Side-chain swaps in a minibinder against a Marinobacter spondin domain

A site built largely from loops poses a mixed chemical problem: exposed backbone groups need hydrogen-bond partners, while nonpolar side chains need shelter from water. This site on the spondin domain-containing protein from Marinobacter presented both, with glycines and prolines among scattered aliphatic and charged residues.

Target sequence: MFFRKKMLLLLPLAALLAGCDSDNGTLLSSAREYRYQVTITNLTAGQPLSPAAVVLHSPSWQAFTLGDSASVALEKLAEGGDNSDFITAADADSNVLSAASGLGVIVPGASEQITASASVSSGDEVLMTWASMPVNTNDGLAAIGGVDLSDLAVGESTMFLAISYDAGTEANTESADTVPGPAASGLAEGFNAVRDDVRDAVYIHTGVVTQDDGLSTSTLGGRQRWDNPIASVRVERLQ

Starting binder sequence: EVTVEASSTYLERLDDGRLYLLVFIRDEQRGGVSAREAIIPASYSEEEIEEVIQELVDAEAEKRRRERRQ

The 70-residue binder met the site mainly through three strands. Each mutant was made from, and compared with, the baseline, meaning the best design up to that point. All structures and outcomes were computed predictions, untested by experiment.

1. Y20W with G32T sharply reduced predicted binding. In strand 2, Y20 had hydrogen-bonded to the backbone of target P180 and rested against P180, G181 and P182. In strand 3, G32 had grazed target N83, S84, I87 and S101. Both swaps added bulk, and either could explain why the mutant had no reliable placement.

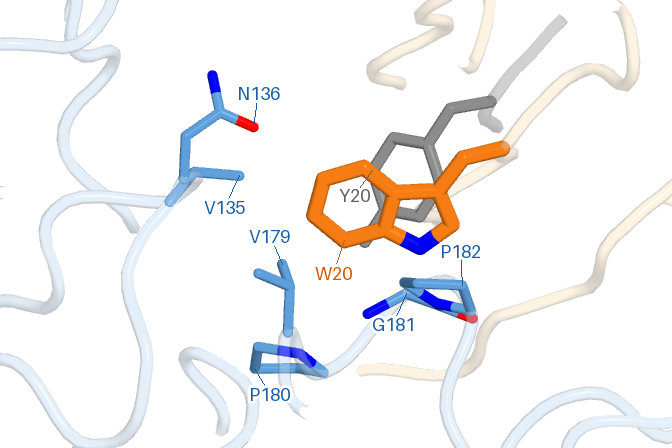
Y20W is shown with the old side chain gray, the new one orange, and target residues including P180, G181 and P182 blue. These views use one predicted model apiece and draw its polar contacts as dashes; a bond that most other predictions lack is treated as absent in the text.

2. Combining Y10W, R30K and A35N greatly reduced predicted binding. Y10 in strand 1 had covered target P48, V105 and P182, loop residue R30 had formed a salt bridge with target D85, and A35 in strand 3 had lain against target D82. With all three altered, the failure to dock convincingly could not be traced to one.

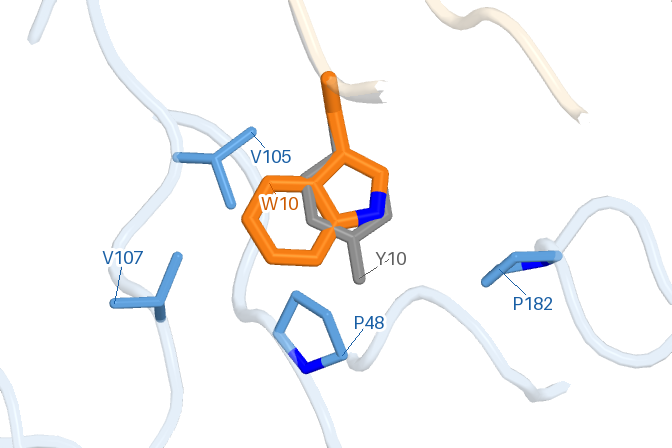
Y10W is overlaid on the earlier pose beside target P48, V105, V107 and P182.

3. R64K left predicted binding essentially unchanged. Neither side chain made a lasting target contact from this helix position, and the positive charge was conserved. The baseline kept R64.

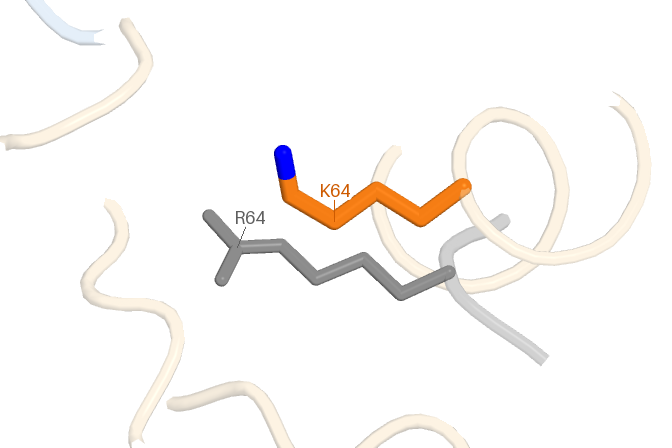
R64K is shown with no target residue close enough to draw.

4. With E12Y, predicted binding was strongly reduced. In strand 1, E12 had touched target P182 and paired with target R223. Tyrosine removed the charge and introduced a large ring, either of which might have cost the binder its defined position.

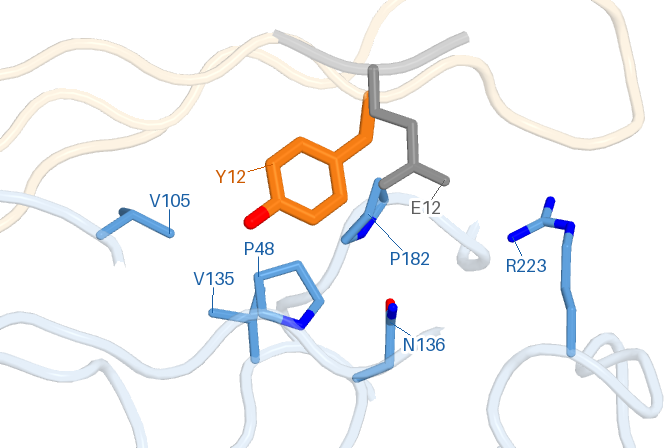
E12Y is overlaid on the earlier pose near target V135, P182 and R223.

5. E12K, R18M and Y20F together reduced predicted binding severely. Lysine reversed the charge facing target R223, phenylalanine lacked the hydroxyl that had bonded to target P180, and methionine replaced a strand 2 arginine that had brushed target S185 and G186. No dependable complex emerged, and the effects could not be separated.

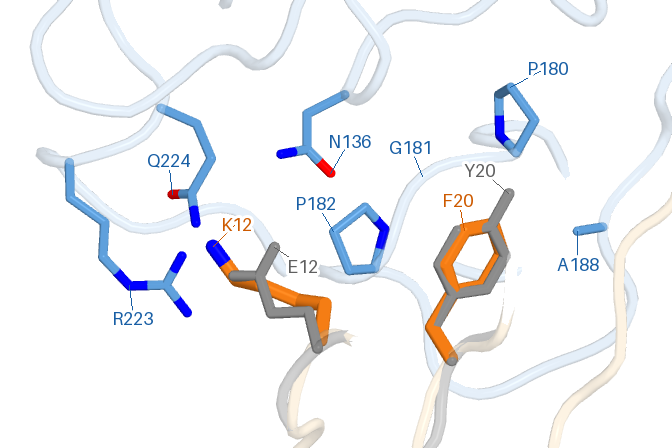
Y20F and E12K are overlaid on the earlier pose near target P180, P182 and R223.

6. A35S with E37A improved predicted binding. In strand 3, serine kept the backbone hydrogen bond to target D82 and added a bond to the backbone of target G80, plausibly because a small hydroxyl fitted close to the main chain. Nearby, A37 gave up faint contacts with target P180 and G190. Neither swap was isolated, and both entered the baseline. Binder E12 also lost its salt bridge to target R223, suggesting that this pair alone did not explain mutant 4.

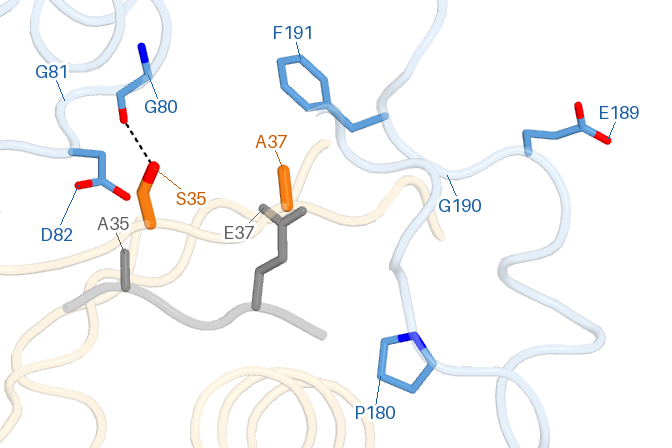
A35S and E37A are shown with target G80, D82, P180 and G190.

7. Predicted binding was greatly reduced by S34A, A38L and P41V. Along strand 3, S34 had hydrogen-bonded to target S84 and A38 had sat against target L187, whereas loop residue P41 had no persistent partner. A lost hydroxyl, added bulk or a looser loop could each explain the uncertain docking.

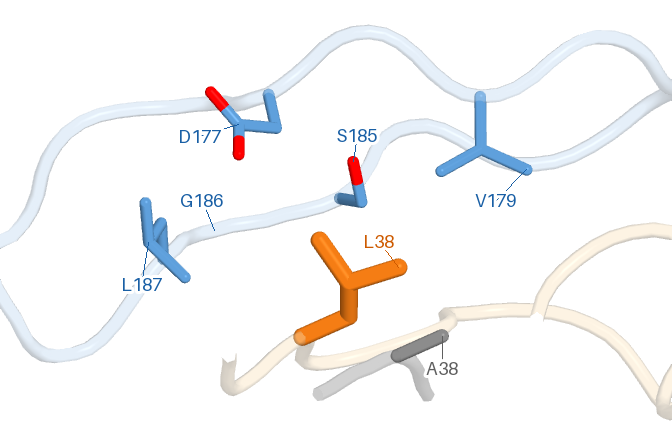
A38L is shown near target V179, S185, G186 and L187.

8. After E55D, predicted binding was about unchanged. This helix position kept its negative charge and made no regular target contact at either length. The swap was not retained.

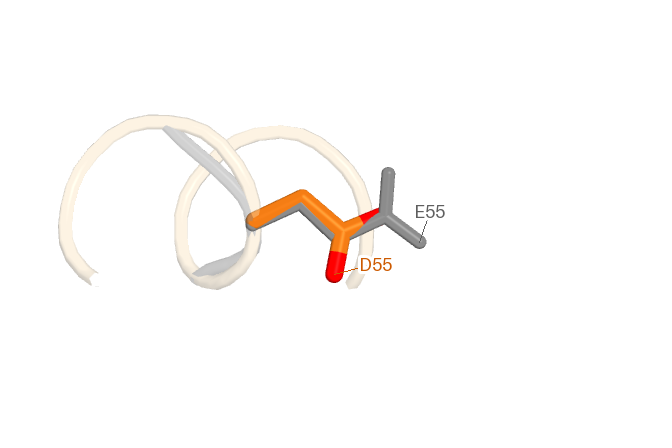
E55D is shown with the old binder overlaid on the new pose and no target residue within drawing range.

9. G32K reduced predicted binding by a wide margin. Glycine had lain in light contact with target N83, S84, I87 and S101, and the mutant could not be placed reliably. Lysine probably lacked room or disfavored a backbone shape open to glycine, as threonine may have in mutant 1.

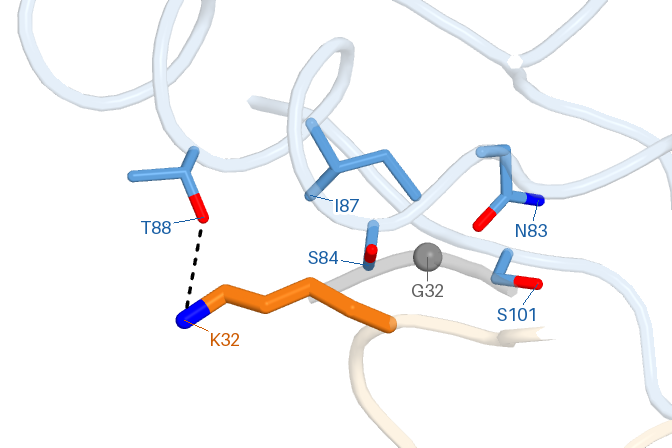
G32K is shown among target N83, S84, I87, T88 and S101.

10. The swaps L22Y, V33A and A38G sharply reduced predicted binding. L22 in strand 2 had met target V135, while V33 and A38 in strand 3 had met target P51 and L187, respectively. V33 also formed backbone bonds with target N83 and S84. Crowding at position 22, or weaker packing and strand preference at the other two, might explain the lack of a credible complex.

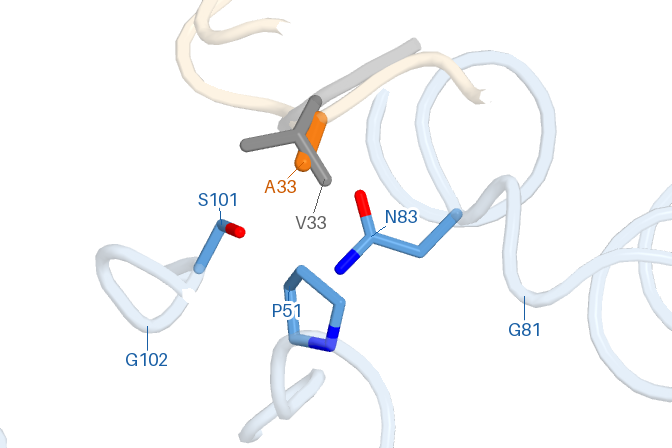
V33A is shown near target P51, G81 and N83.

11. For E67R, predicted binding was greatly reduced. This helix glutamate had made no stable target contact, yet reversing its charge left the binder without a reliable placement. The contacts did not explain the result.

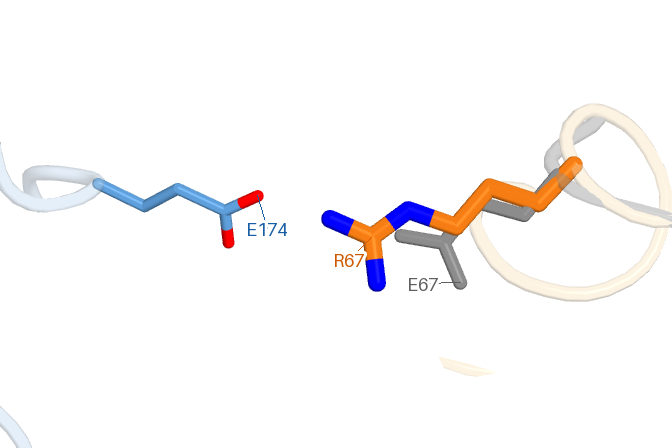
E67R is overlaid on the earlier pose near target E174.

12. Pairing L22D with R30A strongly reduced predicted binding. Aspartate put a charge where leucine had covered the nonpolar target V135. Alanine could supply neither arginine's hydrogen bond to target S84 nor its salt bridge to target D85. Either penalty could have prevented a well-defined complex.

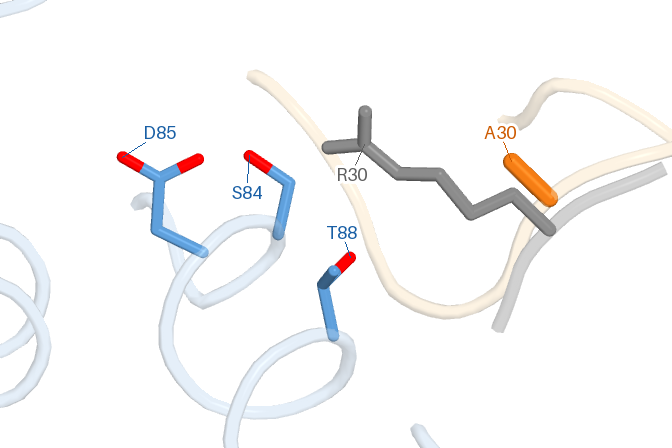
R30A is shown beside target S84, D85 and T88.

13. S7A improved predicted binding and joined the baseline. In strand 1, alanine gave up serine's hydrogen bond to the backbone of target L103 but still nestled against that residue. A methyl group may have suited the leucine better, since a hydroxyl must shed water to enter an interface and its new bond does not always repay that cost.

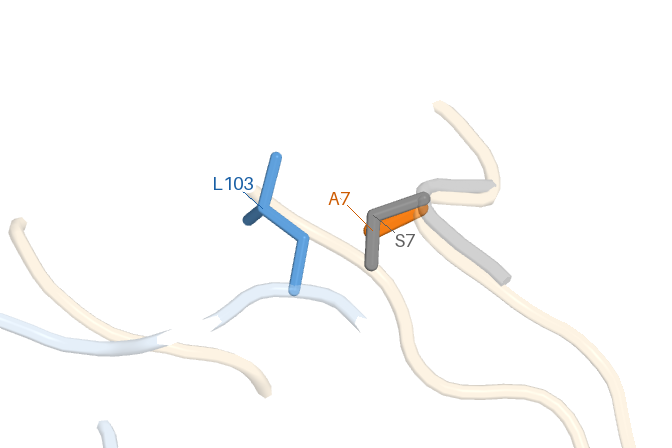
S7A is shown beside target L103, with the old binder overlaid on the new pose.

14. With Y20W and R30L, predicted binding was reduced. Y20 had no lasting contact in this baseline, and tryptophan reached target V135. Leucine, however, traded the salt bridge with target D85 for a glancing contact with target T88. That loss may have outweighed the new packing, although the swaps were not separated.

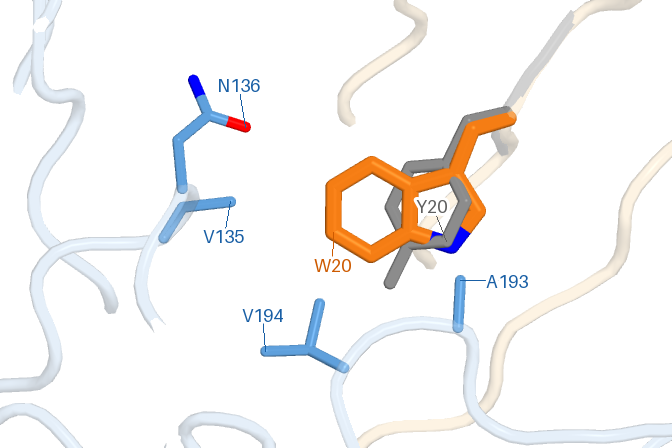
Y20W is shown near target V135 and N136, with the old binder overlaid on the new pose.

15. E12Q, Y20Q and F24I severely reduced predicted binding, leaving no trustworthy complex. Of the three original residues, only F24 in strand 2 had steadily engaged the target in this baseline, spanning its S50, P51, G81 and V105. Branched isoleucine probably could not cover that patch as a flat ring did, but the glutamines may also have contributed.

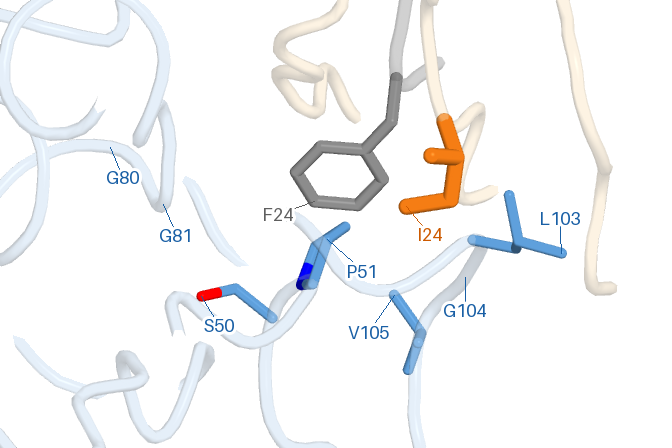
F24I is shown among target S50, P51, G81 and V105.

16. E5R reduced predicted binding. Neither glutamate nor arginine held a target contact from this strand 1 position. The binder shifted on the target, but no local contact accounted for the decline.

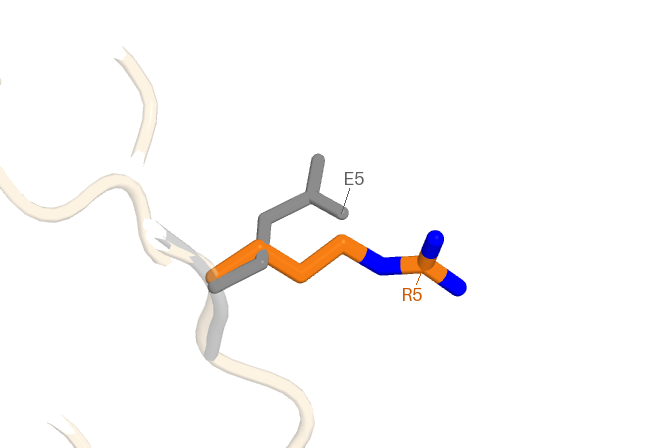
E5R is shown with the old binder overlaid on the new pose and no target residue near enough to draw.

17. Together, E5R, R26Y and R64K improved predicted binding, and all three were carried forward. In strand 2, Y26 lay against target L103 as arginine had. R5 now grazed the same leucine, K64 kept a faint contact with target S84, and binder S8 gained a hydrogen bond to the backbone of target V105. An aromatic face may have suited the leucine, and singly E5R had been unfavorable and R64K neutral. R26Y was never tested alone, however, so the gain belonged to the combination.

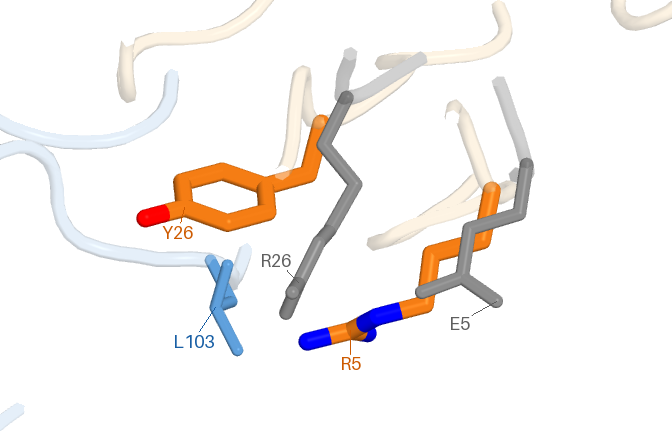
R26Y and E5R are shown beside target L103.

18. Y20W with A38R left predicted binding roughly unchanged, and neither swap was kept. In this baseline Y20 again hydrogen-bonded to the backbone of target P180. Tryptophan exchanged that bond for broader contact across target V135, P180, G181 and P182, perhaps an even trade, while position 38 had no steady partner before or after. This tolerance suggested that the accompanying swaps, or the different baselines, had mattered in mutants 1 and 14.

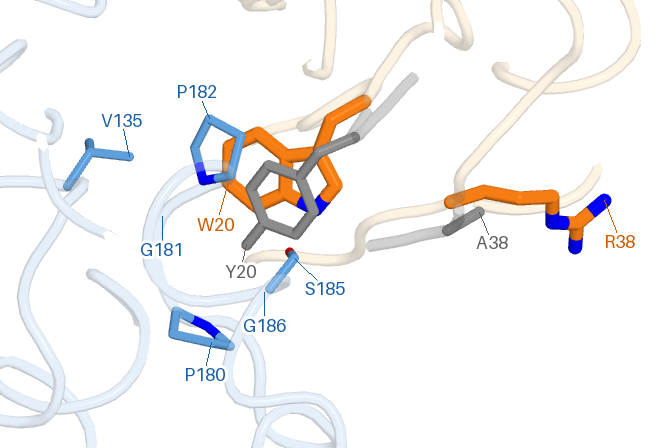
Y20W and A38R are shown with target V135, P180, G181, P182, S185 and G186.

The best design overall was mutant 17, carrying E5R, S7A, R26Y, A35S, E37A and R64K. Its predicted binding was greatly improved over the start, and its interface was modelled with confidence.

Final binder sequence: EVTVRAASTYLERLDDGRLYLLVFIYDEQRGGVSSRAAIIPASYSEEEIEEVIQELVDAEAEKKRRERRQ

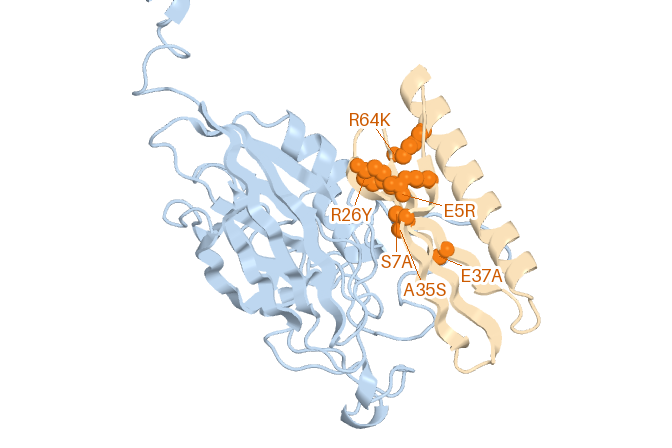
The whole final complex is shown with the target pale blue, the binder pale orange, and side chains that differ from the start as orange spheres.

Against this target, the predictions favored strands that covered nonpolar patches while bonding to exposed backbone. Binder A7 and Y26 offered a methyl group and a ring to target L103. The aromatic Y10 and F24 covered the region around target P48, P51 and V105, and the aliphatic L22 met target V135. Position 20 accommodated tyrosine or, in one setting, tryptophan beside target P180 to P182.

The favored polar contacts came from small hydroxyls and the main chain. Binder S8 bonded to the backbone of target L103 and V105, S34 to target S84, and S35 to the backbone of target G80, while V33 paired its backbone with target N83 and S84.

The predictions argued for keeping binder G32 and against the swaps E12Y and E67R. Less directly, through combined swaps, they also disfavored charge or extra bulk at position 22, loss of the ring at 24, replacement of the arginine at 30, and trimming of the side chains at 33 and 34.